# Reading a minibinder's interface with a Sphingomonadales peptidase

The binder covered a mostly loop-built surface of a peptidase from Sphingomonadales, where aromatic and aliphatic side chains lay among polar and charged ones.

Target sequence: MTIAIDWPLDANRIRRGMLNHTFGMVRRNSDGSRRPHQGWDFEAKPGTPCYAVADGQVVAVRNAGAYGLQVVIRFLFDFDDDGDADPLFAFYAHLSRADVKTGDHVERGQKIGETGNSGNARGMRGADQHLHFELRTVPIAGRGLGNRYSPMAIFRHCPLDAPAERLAA

Starting binder, 69 residues: MREWAINQLKNSKNKKAALATVFDALMSTGDPKIKKIKDKFLAKPKKSKEELKELKKELIKEIKKIFGQ

Modelled complex:
């Protein structure tokens, strides 16, 4: 079973075009030690529409903690194109609004909400305003880099310079 | 990073996803060999099991070199 993927925003660029806003042990604490970033930050002014990356089902809408307002969409993806699709969970955070509820079915490209500054993004301004996006293998992932793949696994391109544009269904 | 990356490549359920994940995590190193291996990975959308195995071996070798012993 093959699932088509599209980008979560109309224009998708890594926040400030910088690698420390991508997936990995790419950030640093004040003492110089490395710290995980669990997904990609896409630059976005609050109020930017965001969309389902694939056909799927909303499994959570929550507003809590460092992630703020968050939506989780379960979808199937066939990494090997062999008809054996795996469940994945698209995680959207720091939203200003969710246009969907837990249990809703969504189509790829359906508007599911709008970006914002909720949670620990409160007070961020200008080029630091973003959508935090994770690709998870479980609906609720823990600390660190576990239970996640990089968004590279489905998008196959990391848009550091020129924005990657949504194809629109 | 070394142990995590090798664990992803050896133990992940899906080799393609693991490769993409590790390439993303290692791009900040600036290592030109990592970039070359990534470019091979991205050049063709479908890869055989053998091709993925070879990419994994190349990547593990470079990870060990970059992060030392």
């Amino acid at each position: 079973m093959t699932i088509a993927i599209d980008w979560p925003l109309d224009a998708n660029r890594i926040r400030r075009g910088m690698l420390n806003h991508t997936f990995g042990m790419v950030r640093r604490n004040s003492d110089g030690s490395r710290r995980p970033h669990q997904g990609w930050d896409f630059e976005a002014k609050p109020g930017t529409p965001c969309y389902a990356v694939a056909d799927g089902q909303v499994v959570a809408v929550r507003n809590a903690g460092a992630y703020g307002l968050q939506v989780v969409i379960r979808f199937l993806f066939d990494f090997d194109d062999d008809g054996d699709a795996d469940p994945l969970f698209a995680f959207y955070a720091h939203l200003s609004r969710a246009d969907v509820k837990t249990g809703d079915h969504v189509e790829r490209g359906q508007k599911i909400g709008e970006t914002g500054n909720s949670g620990n993004a409160r007070g961020m301004r200008g080029a630091d305003q973003h959508l935090h996006f994770e690709l998870r293998t479980v609906p609720i992932a823990g600390r660190g880099l576990g239970n996640r793949y990089s968004p590279m696994a489905i998008f196959r391109h990391c848009p550091l310079d020129a924005p990657a544009e949504r194809l629109a269904a | 990073m070394r142990e995590w990356a090798i664990n992803q490549l050896k133990n992940s359920k899906n080799k393609k996803a693991a490769l993409a994940t590790v390439f993303d995590a290692l791009m900040s190193t600036g290592d030109p060999k990592i970039k070359k291996i990534k470019d091979k990975f991205l050049a063709k959308p479908k890869k055989s099991k053998e091709e993925l195995k070879e990419l994994k071996k190349e990547l593990i070798k470079e990870i060990k070199k970059i992060f030392g012993q």

The binder's second helix lay across the target's F23, W40, F79, Y149, S150 and M152, flanked by its first and third helices. All structures and outcomes were computed rather than measured, with each effect judged by comparing predicted interfaces. Changes always refer to binder residues.

## 1. Q8M

Q8, in the first helix, only grazed the target's R148. The predicted verdict on Q8M was a gain, and it was kept. Methionine packed against the target's Y149, probably because a flexible, nonpolar chain suits an aromatic ring. Elsewhere, the binder's D24 gained a hydrogen bond to target T22, and its M27 reached target M152 and C158.

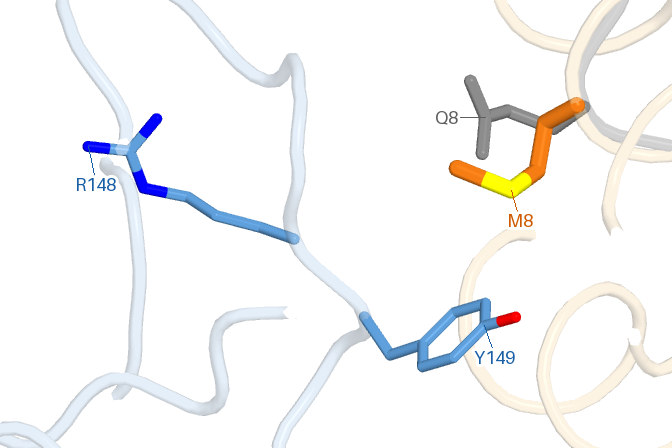
Q8M beside R148 and Y149, with the old side chain gray, the new one orange and target residues blue. Dashes in these pictures mark polar contacts in a single prediction; only those that persist from model to model count as bonds in the text.

## 2. L42I

L42, in the third helix, rested against the target's R156. L42I presumably made the binder inferior to the best design so far, and was dropped. Isoleucine made no lasting contact, and a salt bridge from binder K46 to target D81 disappeared. Branching nearer the backbone may have spoiled the reach.

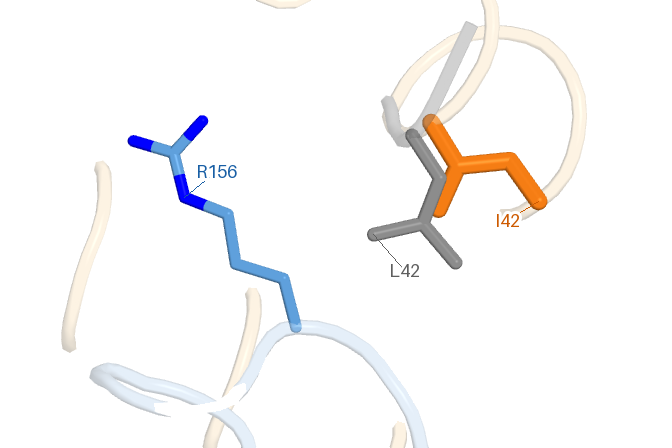
L42I beside the target's R156.

## 3. S12V/S28R

Loop residue S12 brushed the target's Y149, while S28, in the second helix, brushed L19 and V26. S12V/S28R was predicted to be strongly unfavorable for binding, and was discarded. The binder could no longer be placed reliably. Valine may have crowded the loop, or arginine been repelled by target R34, but neither was tried alone.

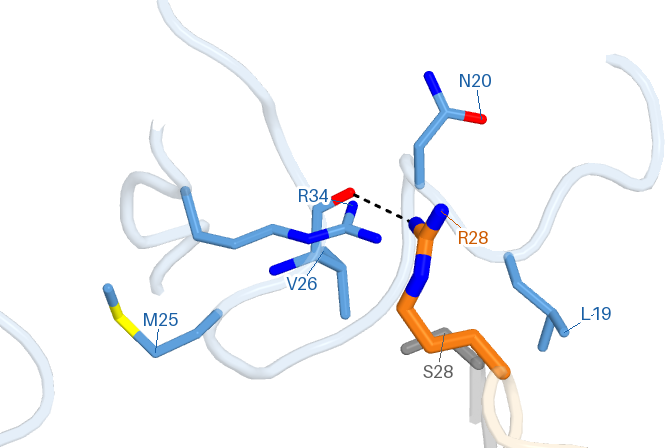
S28R near the target's L19, V26 and R34.

## 4. N14S/K56Q

Loop residue N14 lay against the target's F79; K56, in the fourth helix, had no regular partner. After N14S/K56Q, predicted affinity was higher, and both were kept. Serine still met F79 and glutamine stayed clear, while the binder's M27 lost target M152 and its K46 lost D81. These contacts did not explain the gain.

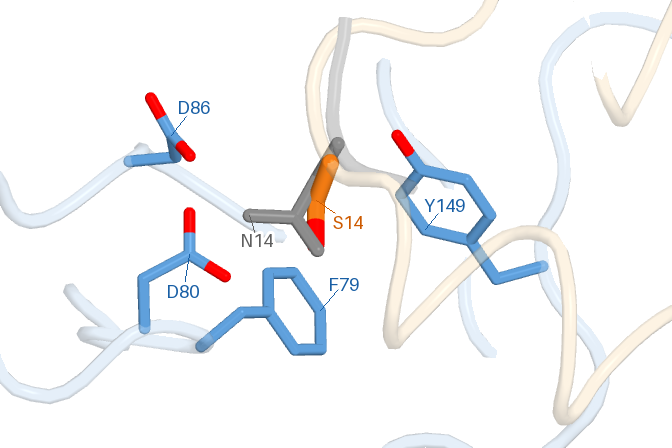
N14S near the target's F79, D80 and Y149.

## 5. D24S/K44Q

D24, in the second helix, hydrogen-bonded to the target's W40 and S150 and packed against them and F23. Loop residue K44 skimmed R156. The computed verdict on D24S/K44Q was a loss, so it was set aside. Serine kept the S150 bond and touched M152 but lost W40 and F23, while glutamine still skimmed R156. Serine was plausibly too short to bridge both bonding partners, though the changes were not separated.

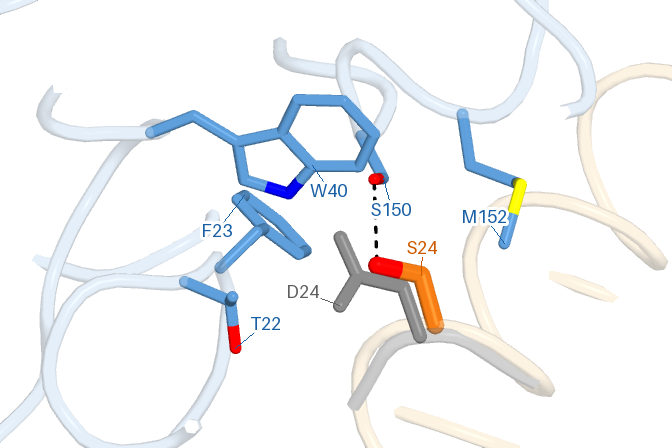
D24S among the target's F23, W40, S150 and M152.

## 6. A17V/T21N

In the second helix, A17 nestled against the target's F79 and Y149. T21 packed against F23, Y149 and S150 and hydrogen-bonded to the S150 backbone. A17V/T21N presumably left the binder far inferior to the best design so far, and was abandoned. No dependable binding arrangement emerged. Valine's extra bulk or the loss of threonine's methyl and hydroxyl could have disrupted this close fit.

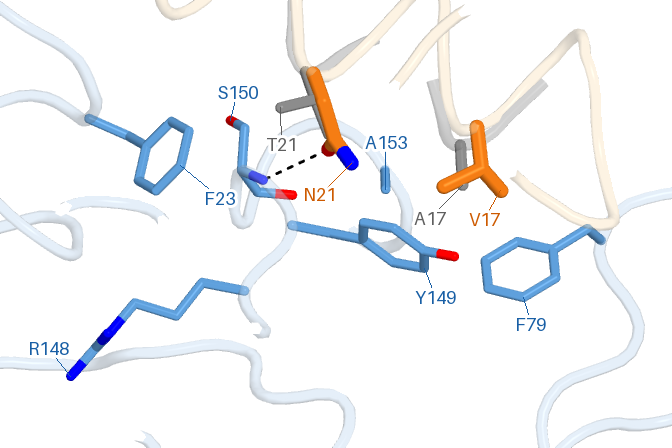
A17V/T21N near the target's F23, F79, Y149 and S150.

## 7. M27R

M27, in the second helix, now only brushed the target's L19. M27R was predicted to be favorable for binding, and was carried forward. Arginine lay along target L19 and C158 and formed a salt bridge with D161, while binder D24 and L42 gained contact with M152. Arginine likely suited a site offering nonpolar surface for its stem and an acid for its tip.

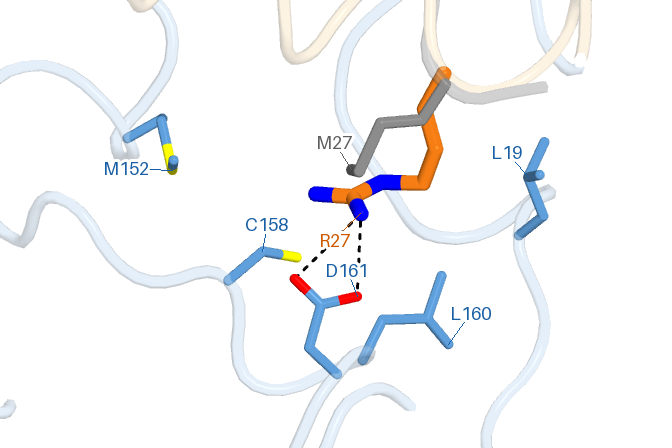
M27R near the target's L19, C158 and D161.

## 8. S28Y/K47H

S28 by now rested against the target's L19, and loop residue K47 had no stable contact. After S28Y/K47H, expected affinity was higher, and both were retained. Tyrosine packed against target L19 and R34, histidine stayed free, and binder K44 gained a backbone hydrogen bond to R156. An aromatic ring can pair well with arginine, making tyrosine the likelier contributor, although it was not isolated.

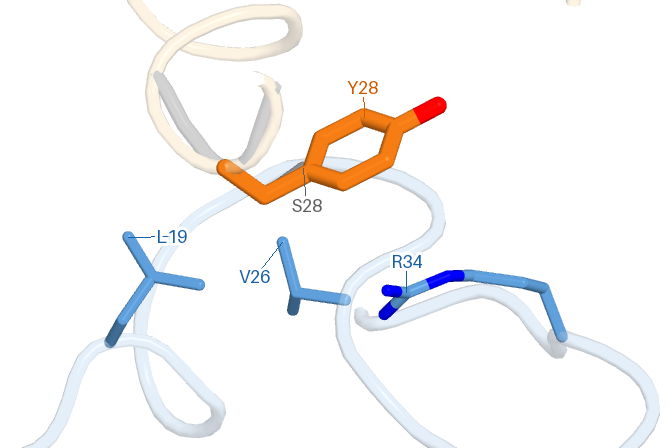
S28Y beside the target's L19, V26 and R34.

## 9. K61E/Q69N

Neither K61, in the fourth helix, nor the terminal Q69 engaged the target. The predicted verdict on K61E/Q69N was neutral, and it was not adopted. Both replacements remained away from the interface, probably why even a charge reversal mattered little.

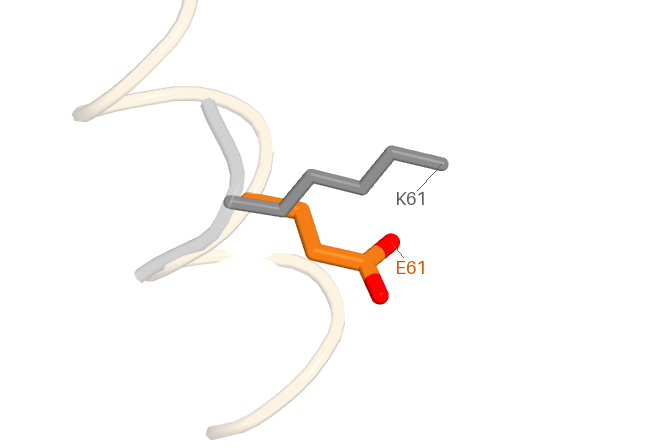
K61E, with no target residue close enough to draw.

## 10. I66L

I66, also in the fourth helix, had no lasting target contact. I66L presumably left the binder on par with the best design so far, which stood. Leucine found no partner either, as one might expect of a conservative swap outside the interface.

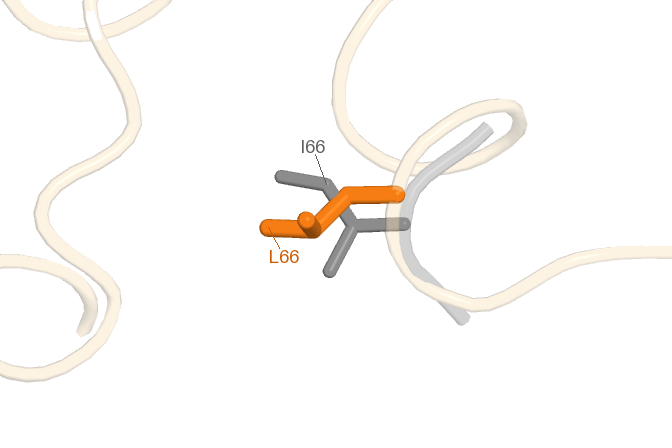
I66L, with no target residue within drawing range.

## 11. S12A/D39E

S12 grazed the target's Y149, while D39, in the third helix, had no regular partner. S12A/D39E was computed to be neutral for binding, and was not kept. Alanine grazed Y149 just as lightly and glutamate stayed free, suggesting that serine's hydroxyl contributed little.

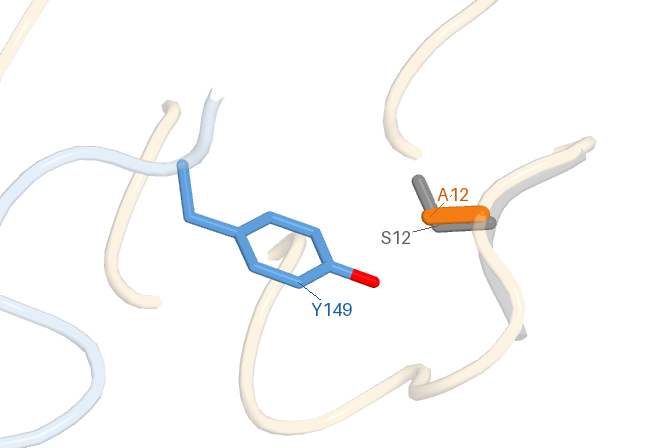
S12A beside the target's Y149.

## 12. K16M/F41Y

K16, in the second helix, hydrogen-bonded to the target's F79 backbone but sat near the like-charged R156. F41, in the third helix, packed against R156 and made a backbone hydrogen bond to it. After K16M/F41Y, predicted affinity was about the same, so neither was retained. Methionine packed against F79, and tyrosine kept the backbone bond and added another hydrogen bond to R156. The contacts gained and lost may have balanced.

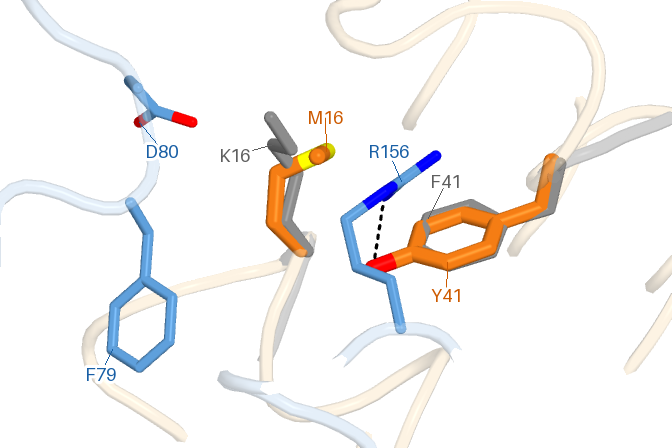
K16M/F41Y near the target's F79, D80 and R156.

## 13. E3D

E3, in the first helix, did not engage the target. The computed verdict on E3D was neutral, and glutamate stayed. Aspartate kept the charge and likewise found no partner, so the interface probably changed little.

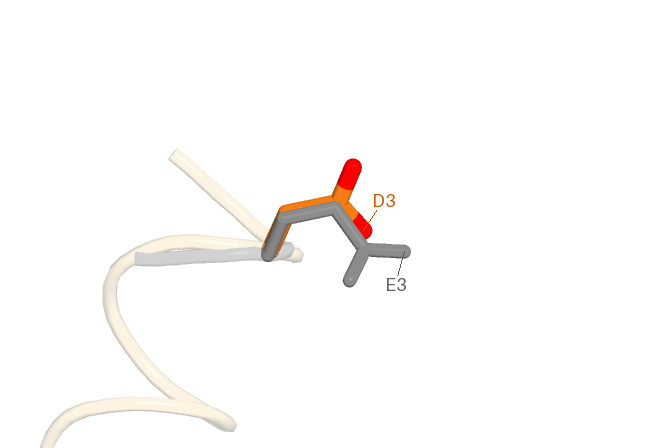
E3D, with no target residue near enough to show.

## 14. M1V/A25V

The terminal M1 lay against the target's M25, and A25, in the second helix, against F23. M1V/A25V presumably made the binder far inferior to the best design so far, and was discarded. Both valines kept those partners, and binder K38 gained a salt bridge to target D161, so the contacts offered no explanation. Valine, bulkier and less suited to helices than alanine, may have fitted poorly at position 25, but it was not tried alone.

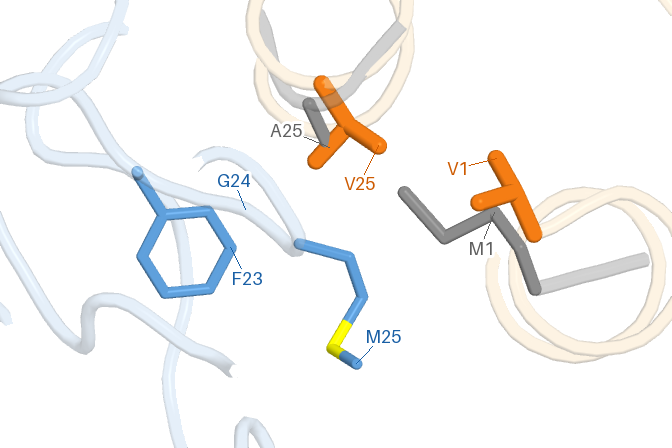
A25V/M1V beside the target's F23, G24 and M25.

## 15. K16A

K16 still bonded to the target's F79 backbone, close to R156. K16A was predicted to be neutral for binding, and was not adopted. Alanine only brushed target F79 and D80, and binder K46 lost a salt bridge to D81. Relief from repulsion may have offset the lost bonds.

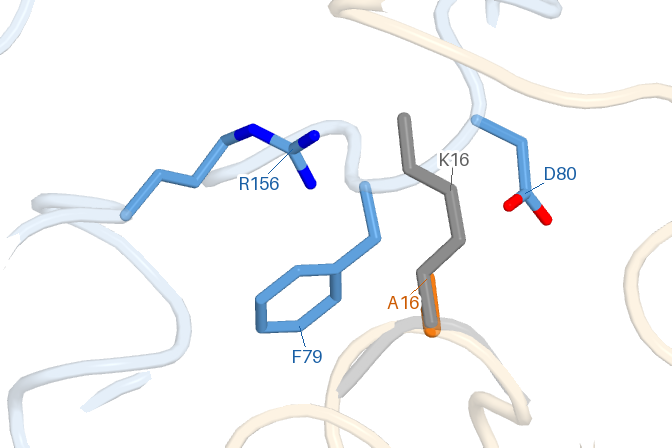
K16A near the target's F79, D80 and R156.

## 16. D24I/K44Y

D24 hydrogen-bonded to the target's W40 and S150 and touched M152, while K44 made a backbone hydrogen bond to R156. After D24I/K44Y, predicted affinity was far lower, and the pair was dropped. The binder's placement became uncertain. Isoleucine's side chain cannot hydrogen-bond, which fitted the milder loss when serine kept one bond. Both candidates also changed K44, however, so the blame remained unsettled.

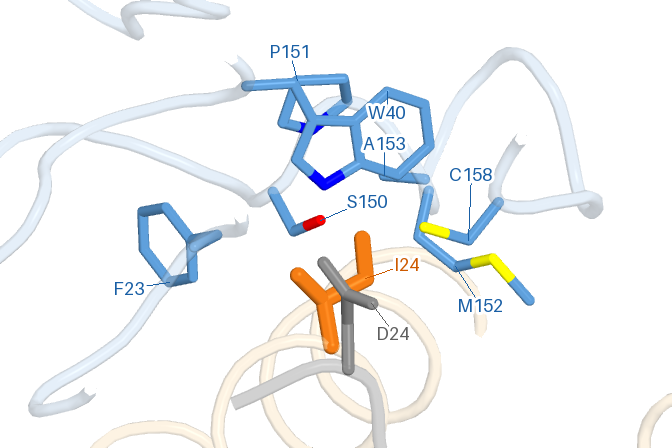
D24I laid onto the earlier design's pose, near the target's W40, S150 and M152.

## 17. M1G/K16V

M1 packed against the target's M25, and K16 bonded to the F79 backbone beside R156. The predicted verdict on M1G/K16V was a gain, and both were kept. Glycine hardly reached M25, valine packed against F79, and binder K46 lost its salt bridge to D81. Since the alanine and methionine candidates were neutral, removing lysine's charge seemed insufficient. Valine's shape, the trimmed terminus or both may have helped.

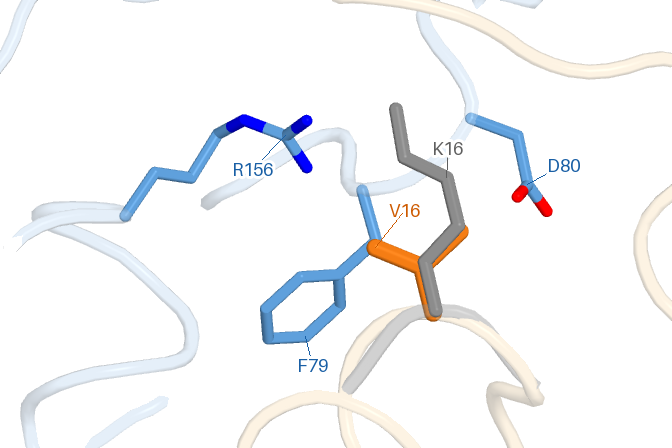
K16V near the target's F79, D80 and R156.

## What this target wants from a binder

The best design overall combined M1G/Q8M/N14S/K16V/M27R/S28Y/K47H/K56Q. It was predicted to bind far better than the start, with a confidently modelled interface.

Final binder: GREWAINMLKNSKSKVAALATVFDALRYTGDPKIKKIKDKFLAKPKHSKEELKELQKELIKEIKKIFGQ

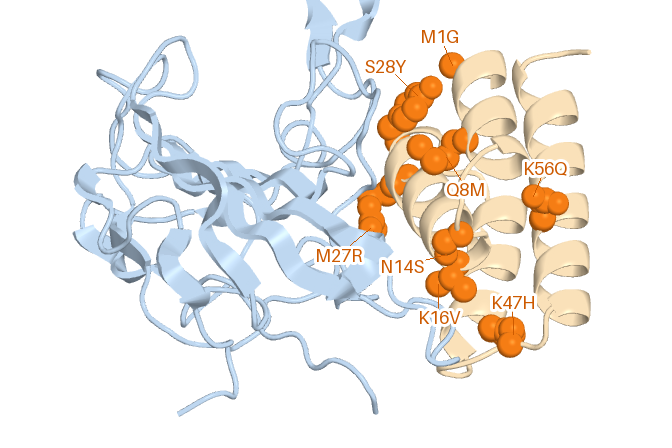
The final complex, with the target pale blue, the binder pale orange and side chains differing from the start as orange spheres.

The predictions favored a second helix with compact central residues: A17 against the target's F79 and Y149, A20 against M152 and A153, T21 bonded to the S150 backbone, and A25 against F23. They also favored aspartate at 24, bridging target W40 and S150.

Around that core, the clearest preferences, from single changes, were methionine at 8 against target Y149, arginine at 27 reaching D161, and leucine over isoleucine at 42 beside R156. Paired changes supported tyrosine at 28 against target L19 and R34, and serine at 14 and valine at 16 against F79. The binder's W4 packed against target F23 and L145 but was never varied.

The predictions argued against enlarging A17 or A25, replacing T21 or D24, and combining valine at 12 with arginine at 28, although all these warnings came from paired changes. Candidates that altered only residues away from the interface made little predicted difference.